The target is the transcriptional regulatory protein AfsQ1 from Maritalea, or possibly one domain of it. Its binding site combines the edge of a β-sheet with a neighboring helical face, where hydrophobic side chains are bordered by acidic ones.

Target sequence: METVLLIDDDDQIIDFLTPLLQEEGFRVLSCADGEAGLNLLKTTTPDLIVVDAMMPRIDGYQFLWHLNASPQTADIPTMMLTSRANASDVSYGKSLGADVYLTKPFQGKEVIACLNYLRVVSQEARKTV

Starting minibinder: PSTITVPARPEMREKYLETVRLLKERGVIPANPSDEAARASRRGSVALTSDQFNAFAEIWKAL

Computed backbone of the complex, before any changes:
């Protein structure tokens, strides 16, 4: 059973995705902000991360920057949920970005397709170690 | 409709390039990209519709 860490300050997104991902066989951990997510990662290593781009204080891009700063978390496959059409160009130019970006609005099946891709990425990363 | 953007990780760059090559060969994405797609490709990313991403993921898994 693979664990997904879901980070989004929108309770409606958490409430929508949690049962959907559980039905697909994931264990779901959720945080309402980036700081809580970073704190959880000190004691828990999820297999995959879903992070919203727009959050107060620590946004999704800052969260990714912190992930990549630590070898403990840098290899965790991550997807970002974004509402901005141009955010991908800025994100790619300034940091090692998420493994996949999905624009809002989205369907639940698109999140599942992205997570299944991230599962393959996770398995490949483990083979190279 | 949503857009799914896949950047290439440096450690998986060869697999990324082969997947994109096969998408072009199979006609899933254009062989002659727009200026915007060409700029994204030079930065090591590809923007896909949901159906195109499903094909990307299928090819990726098979490689």
């Amino acid at each position: 059973m693979e664990t997904v860490l879901l980070i989004d300050d929108d309770d409606q997104i958490i409430d929508f995705l949690t049962p959907l991902l559980q039905e697909e066989g994931f264990r779901v951990l959720s945080c309402a902000d980036g700081e809580a997510g970073l704190n959880l990662l000190k004691t828990t290593t999820p297999d995959l991360i879903v992070v919203d781009a727009m959050m107060p204080r620590i946004d999704g891009y800052q969260f990714l920057w912190h992930l990549n700063a630590s070898p403990q978390t840098a290899d965790i496959p991550t997807m970002m949920l974004t509402s901005r059409a141009n955010a991908s160009d800025v994100s790619y130019g300034k940091s090692l970005g998420a493994d996949v970006y999905l624009t809002k609005p989205f369907q639940g099946k698109e999140v599942i397709a992205c997570l299944n891709y991230l599962r393959v990425v996770s398995q490949e990363a483990r083979k190279t170690v | 409709p949503s857009t799914i953007t896949v950047p290439a990780r440096p450690e998986m760059r060869e697999k990324y390039l082969e997947t994109v090559r096969l998408l072009k060969e199979r006609g899933v994405i254009p062989a002659n990209p727009s200026d915007e797609a060409a700029r994204a490709s030079r930065r090591g990313s590809v923007a896909l519709t949901s159906d195109q991403f499903n094909a990307f993921a299928e090819i990726w898994k098979a490689l």

The 63-residue binder lays its first strand along the sheet edge and its third helix against the helical face. Every residue numbered above 63 below belongs to the target. Structures and binding outcomes alike are computed, not measured. Each round is compared with the template, meaning the best design so far.

## Round 1: I4L

Ile4, in the binder's strand, rests against target Leu102 and Cys114. If we introduce I4L, the prediction is looser binding. The binder shifts, Leu4 meets Tyr117 instead, and hydrogen bonds to Thr103 and Glu110 disappear, although the third helix gains contacts. Isoleucine's β-branched shape probably helps keep the strand seated.

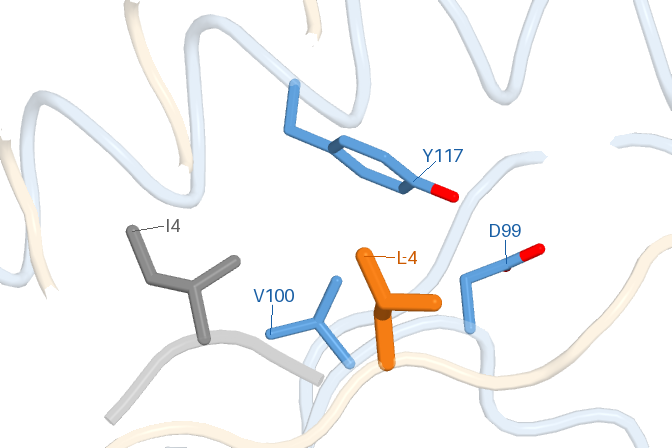
I4L near target Asp99, Val100 and Tyr117, with the old binder laid onto the new pose, the old side chain gray, the new one orange and target residues blue. Each close-up shows one of several predicted models, with close polar atoms joined by dashes; some don't hold up in repeat predictions, and the text doesn't count them.

## Round 2: S2Q

Binder Ser2, just ahead of the strand, hydrogen-bonds to target Glu110. A quick pass on S2Q suggests it hurts predicted binding. The variant cannot be placed reliably, so its contacts are unknown. Glutamine may be too long to reproduce serine's close-range bond.

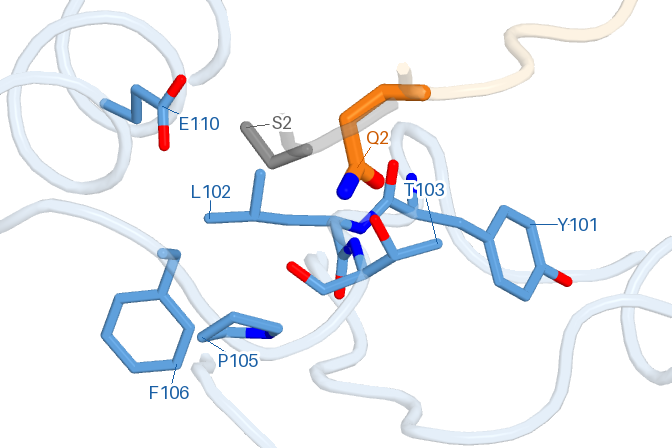
S2Q laid onto the earlier pose, near target Thr103, Phe106 and Glu110.

## Round 3: F56L

Phe56, on the binder's third helix, lies against target Tyr117. Taken on its own, F56L appears to strongly disfavor modelled binding. No dependable arrangement emerges. Leucine is still hydrophobic, which suggests that the size or flat face of the ring matters here.

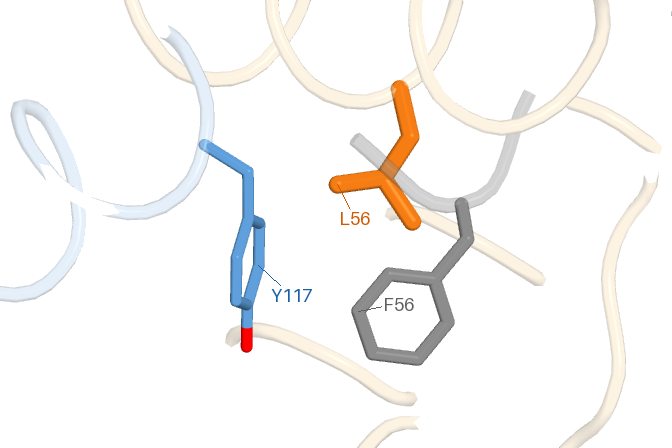
F56L beside target Tyr117.

## Round 4: T3N/F56V

Binder Thr3 pairs its backbone with target Thr103, while Phe56 contacts Tyr117. If we introduce T3N/F56V, we can expect much looser binding. The complex is too uncertain to read. Losing the ring could be enough, given round 3, but the two changes are not separated.

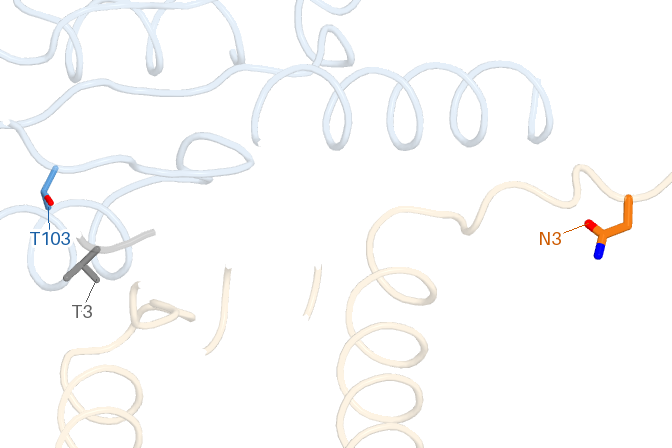
T3N laid onto the earlier pose, beside target Thr103.

## Round 5: R9N

Arg9, in the loop after the binder's strand, leans on target Asp99 and forms a salt bridge with it. Quick pass on R9N: it seems to hurt predicted binding badly. There is no trustworthy pose. Short, neutral asparagine presumably lacks the reach and charge that suit this acidic patch. The starting design remains the template.

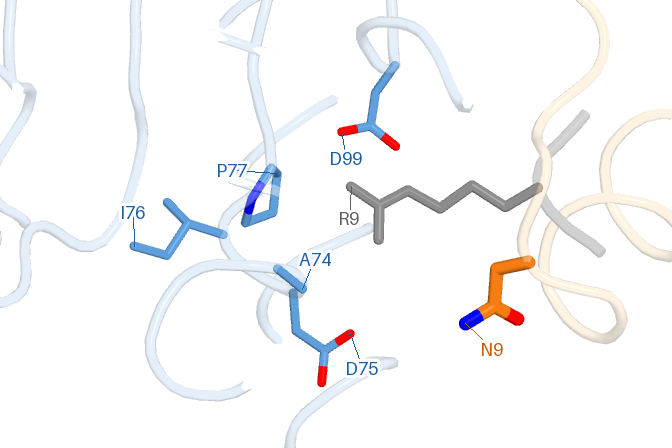
R9N laid onto the earlier pose, near target Asp75, Pro77 and Asp99.

## Round 6: M12Y

Binder Met12, in the same loop, touches target Val121 and Glu124. Taken on its own, M12Y appears to favor computed binding by a large margin, and it enters the template. Tyr12 keeps the Val121 contact and hydrogen-bonds to Asp99. Bridging these two parts of the site may outweigh the contacts lost between Val6 and Tyr117 and between Trp60 and Glu124.

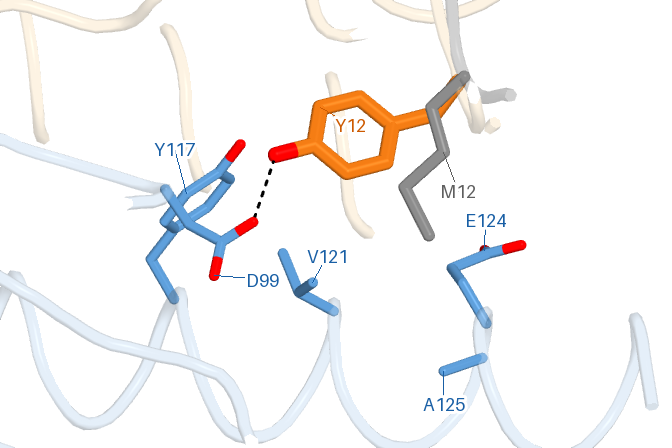
M12Y among target Asp99, Val121 and Glu124.

## Round 7: P1E/F53T

Binder Pro1 makes a backbone hydrogen bond with target Arg84, and Phe53, on the third helix, nestles among Val100, Ala113, Cys114 and Tyr117. With P1E/F53T, what we see is far looser predicted binding. The binder has no reliable placement. Small, polar threonine would probably leave the hydrophobic patch poorly covered, though P1E may contribute too.

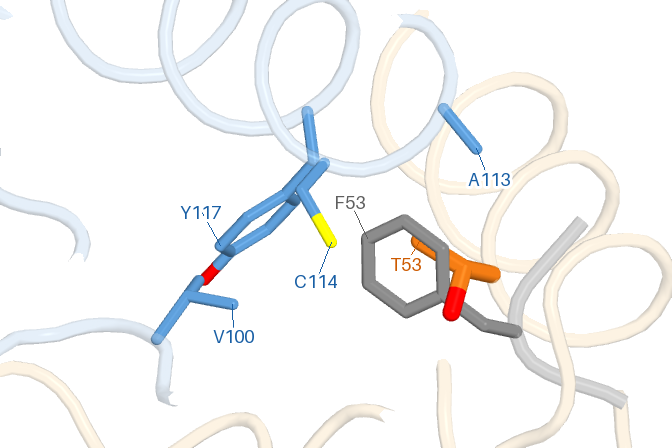
F53T among target Val100, Ala113, Cys114 and Tyr117.

## Round 8: P7L

Pro7, at the end of the binder's strand, contacts target Asp99 and Tyr101. A quick pass on P7L suggests it helps modelled binding, and the change is carried forward. Leu7 keeps both contacts, reaches Lys94 and Ala98, and pairs its backbone with Asp99. Unlike proline, leucine has a backbone NH to donate, so longer strand pairing and broader packing are both plausible reasons. Binder Ala8 also gains a backbone bond to Lys94, while a few packing contacts lapse elsewhere.

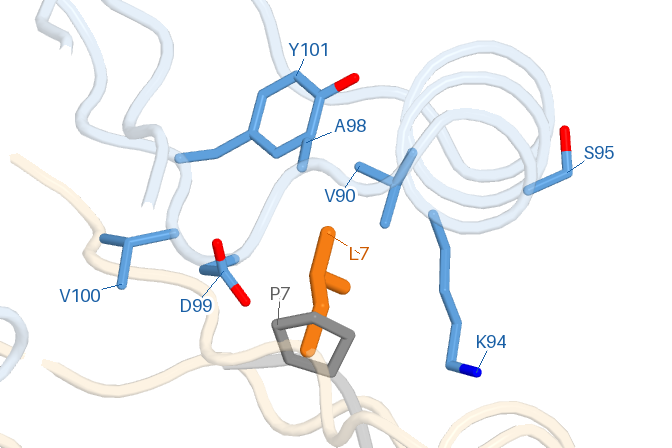
P7L near target Lys94, Ala98, Asp99 and Tyr101.

## Round 9: T5F/L7N

Binder Thr5 pairs its backbone with target Tyr101, and Leu7 covers Lys94, Ala98, Asp99 and Tyr101. Taken as a pair, T5F/L7N appears to disfavor predicted binding. Both positions keep their backbone pairing, and Phe5 adds packing against Ala85, Val90 and Tyr101. Asn7 bonds to the Ala98 backbone but leaves Tyr101, and binder Ala8 and Arg9 each lose a hydrogen bond. The cost may lie in removing leucine's nonpolar surface, but neither change is isolated.

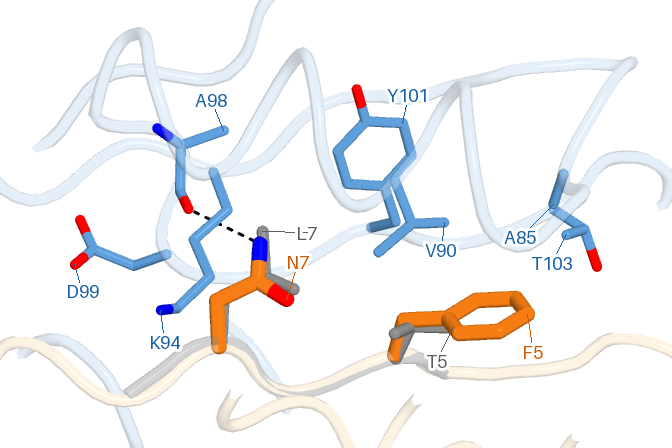
T5F/L7N near target Ala85, Val90, Lys94, Asp99 and Tyr101.

## Round 10: R43E

Arg43, on the binder's second helix, only grazes target Lys94. If we introduce R43E, predicted binding holds steady, and the template stays. Glu43 makes a backbone hydrogen bond with Lys94. Reversing the charge near a lysine brings no clear benefit, perhaps because the side chain remains mostly in solvent.

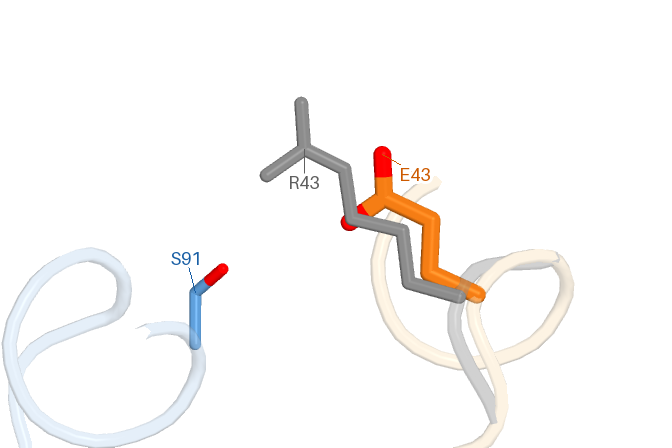
R43E near target Ser91.

## Round 11: R43K

The template still has Arg43 at the fringe of target Lys94. Quick pass on R43K: it seems binding-neutral in the model and is not kept. Lys43 also makes a backbone bond with Lys94, so that contact apparently does not depend on side-chain charge.

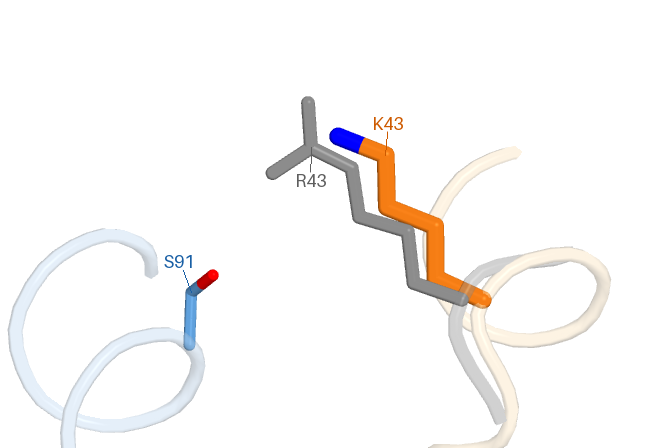
R43K near target Ser91.

## Round 12: F53I

Binder Phe53 now sits against target Ala113, Cys114 and Tyr117. Taken on its own, F53I appears to disfavor computed binding. Ile53 touches the same residues, but binder Trp60 leaves Tyr117 for Val120 and Glu124. The broader phenyl ring probably fits the patch better and supports the packing further along the helix.

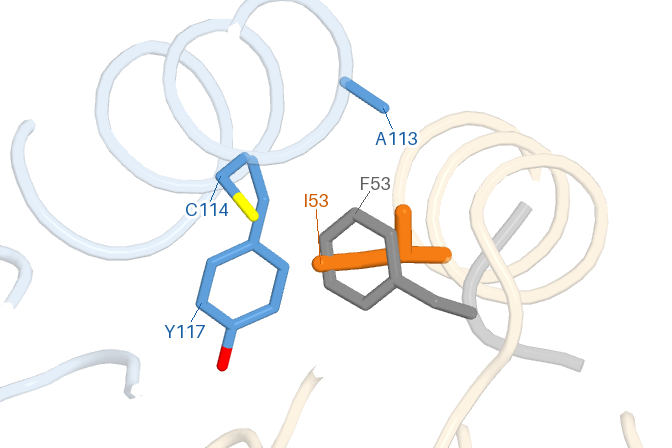
F53I against target Ala113, Cys114 and Tyr117.

## Round 13: Y12M/S41I

Binder Tyr12 links target Asp99 and Val121, while Ser41, on the second helix, has no lasting target contact. If we introduce Y12M/S41I, the prediction is tighter binding, and both changes join the template. Met12 lies against Val121, Glu124 and Ala125, and Ile41 makes no consistent contact. Binder Lys15 regains its packing against Glu124, and Arg9 rearranges to meet Val121 and the Asp75 backbone.

Neither change can take the credit alone. The contrast with round 6 suggests that the preference at position 12 depends on the rest of the binder, or that Ile41 helps in a way the contacts do not show.

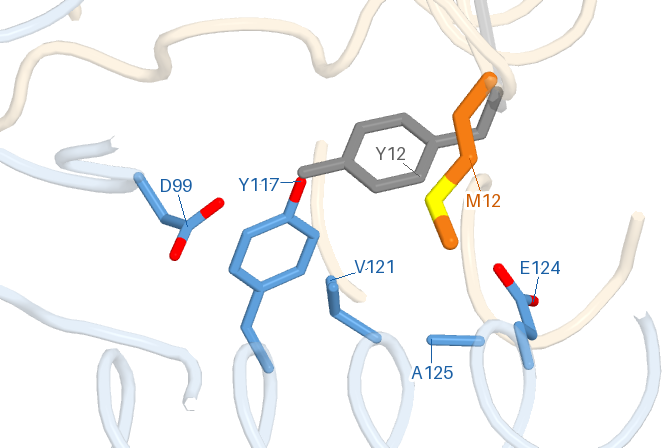
Y12M among target Asp99, Val121, Glu124 and Ala125.

## Round 14: S50T

Ser50, on the binder's third helix, touches and hydrogen-bonds to target Glu110. A quick pass on S50T leaves predicted binding about level, so serine stays. Thr50 preserves both interactions, likely because it retains a hydroxyl, and its extra methyl finds no new partner.

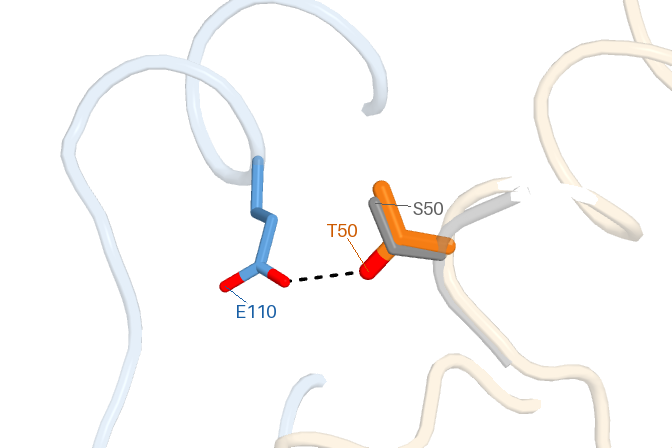
S50T beside target Glu110.

## Round 15: W60H

Trp60, late in the binder's third helix, spans target Tyr117, Val120 and Val121 and hydrogen-bonds to Glu124. Taken on its own, W60H appears binding-neutral in the prediction and is not adopted. His60 retains only Tyr117, and binder Met12 loses Ala125. Tryptophan's outer contacts seem to add little.

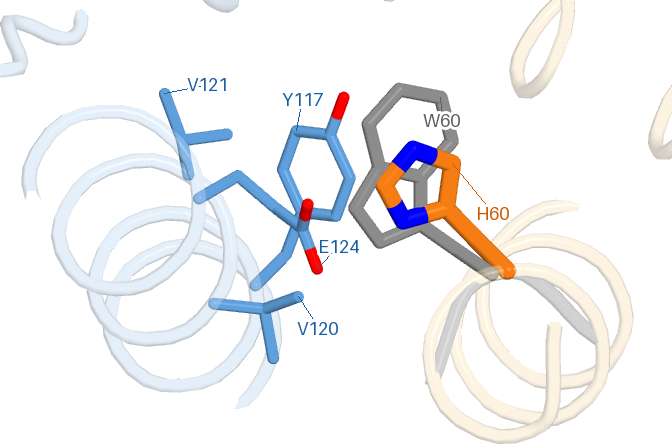
W60H near target Tyr117, Val120, Val121 and Glu124.

## Round 16: M12N

Binder Met12 rests on target Val121, Glu124 and Ala125. If we introduce M12N, we can expect steady binding, with no update to the template. Asn12 merely brushes Val121, while binder Arg9 gains a salt bridge with Asp75 and bonds to the Ala74 and Gly97 backbones. That rearrangement may offset the lost packing.

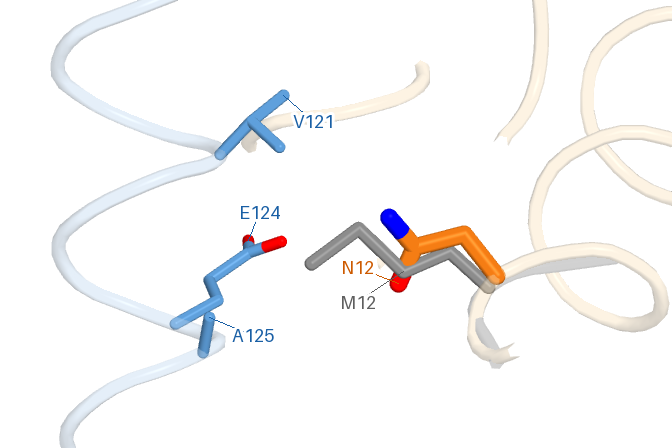
M12N near target Val121, Glu124 and Ala125.

## Round 17: R43D

Binder Arg43 again makes only glancing contact with target Lys94. Quick pass on R43D: it seems neutral for computed binding, and arginine stays. Asp43 is just as marginal, although binder Trp60 adds packing against Glu124. All three replacements fit the view that this position is peripheral.

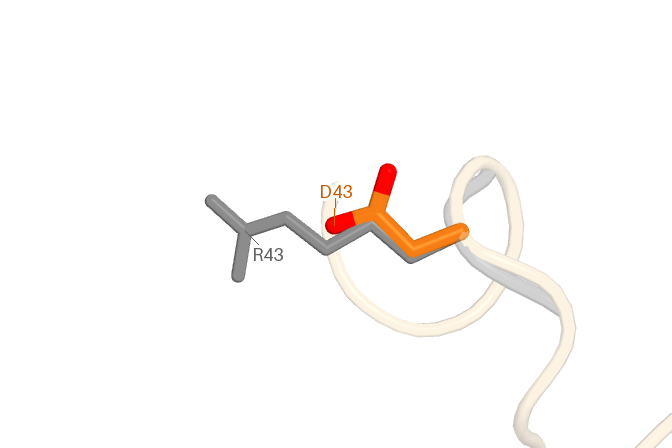
R43D, with no target residue close enough to draw.

## Round 18: F56H

The ring of binder Phe56 still lies against target Tyr117. Taken on its own, F56H appears to sharply disfavor predicted binding. His56 holds no stable contact with the target. Together with F56L, this suggests that the position needs a large nonpolar ring, since neither an aliphatic chain nor a smaller polar ring substitutes.

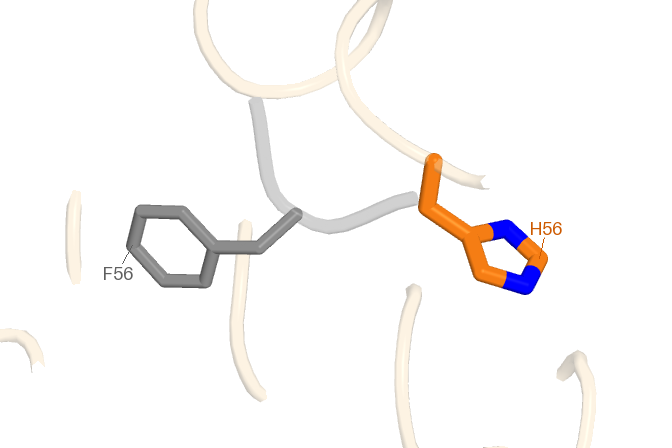
F56H with the old binder laid onto the new pose and no target residue close enough to draw.

## Round 19: M12H

Met12, in the binder's loop, contacts target Val121, Glu124 and Ala125. With M12H, what we see is steady modelled binding, and the template is unchanged. His12 only skims Val121 and Glu124, while binder Arg43 gains a backbone bond to Lys94. Methionine's packing appears dispensable in this background.

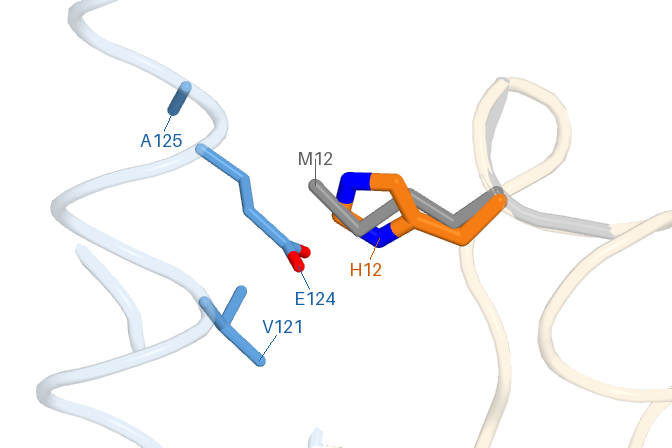
M12H near target Val121, Glu124 and Ala125.

## The best design and what the target favors

The best design is the template from round 13: PSTITVLARPEMREKYLETVRLLKERGVIPANPSDEAARAIRRGSVALTSDQFNAFAEIWKAL

It differs from the start by P7L/S41I, since position 12 has returned to methionine. Its predicted binding is far better, and its interface is modelled with confidence.

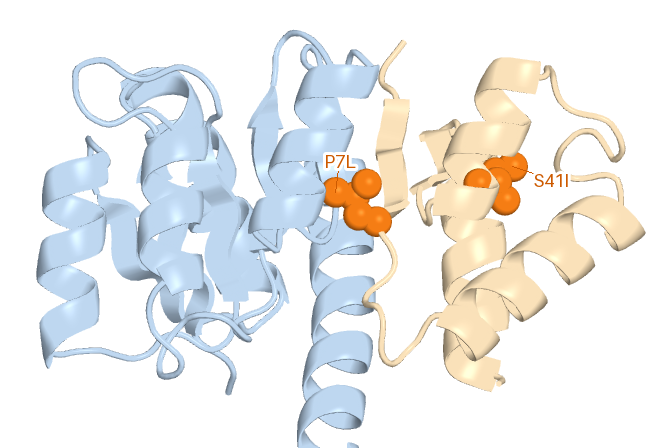
The final complex, with the target pale blue, the binder pale orange and side chains that differ from the start as orange spheres.

The predictions favor a binder strand whose positions 3, 5 and 7 pair with the backbones of target Thr103, Tyr101 and Asp99. Isoleucine suits position 4, and leucine at 7 offers both a backbone NH and nonpolar packing. Flanking the strand, small Ser2 meets target Glu110 and long, positive Arg9 meets Asp99. On the third helix, the predictions favor phenylalanine at both 53 and 56, covering the target's hydrophobic face around Tyr117.

Binder position 43 accepts either charge, 50 accepts serine or threonine, and 60 accepts histidine. Position 12 responds strongly to tyrosine in the starting design but tolerates several side chains in the final one. For predicted binding, the things to avoid are proline at 7, leucine at 4, glutamine at 2 and, above all, a short neutral residue at 9 or the loss of either phenyl ring, particularly at 56.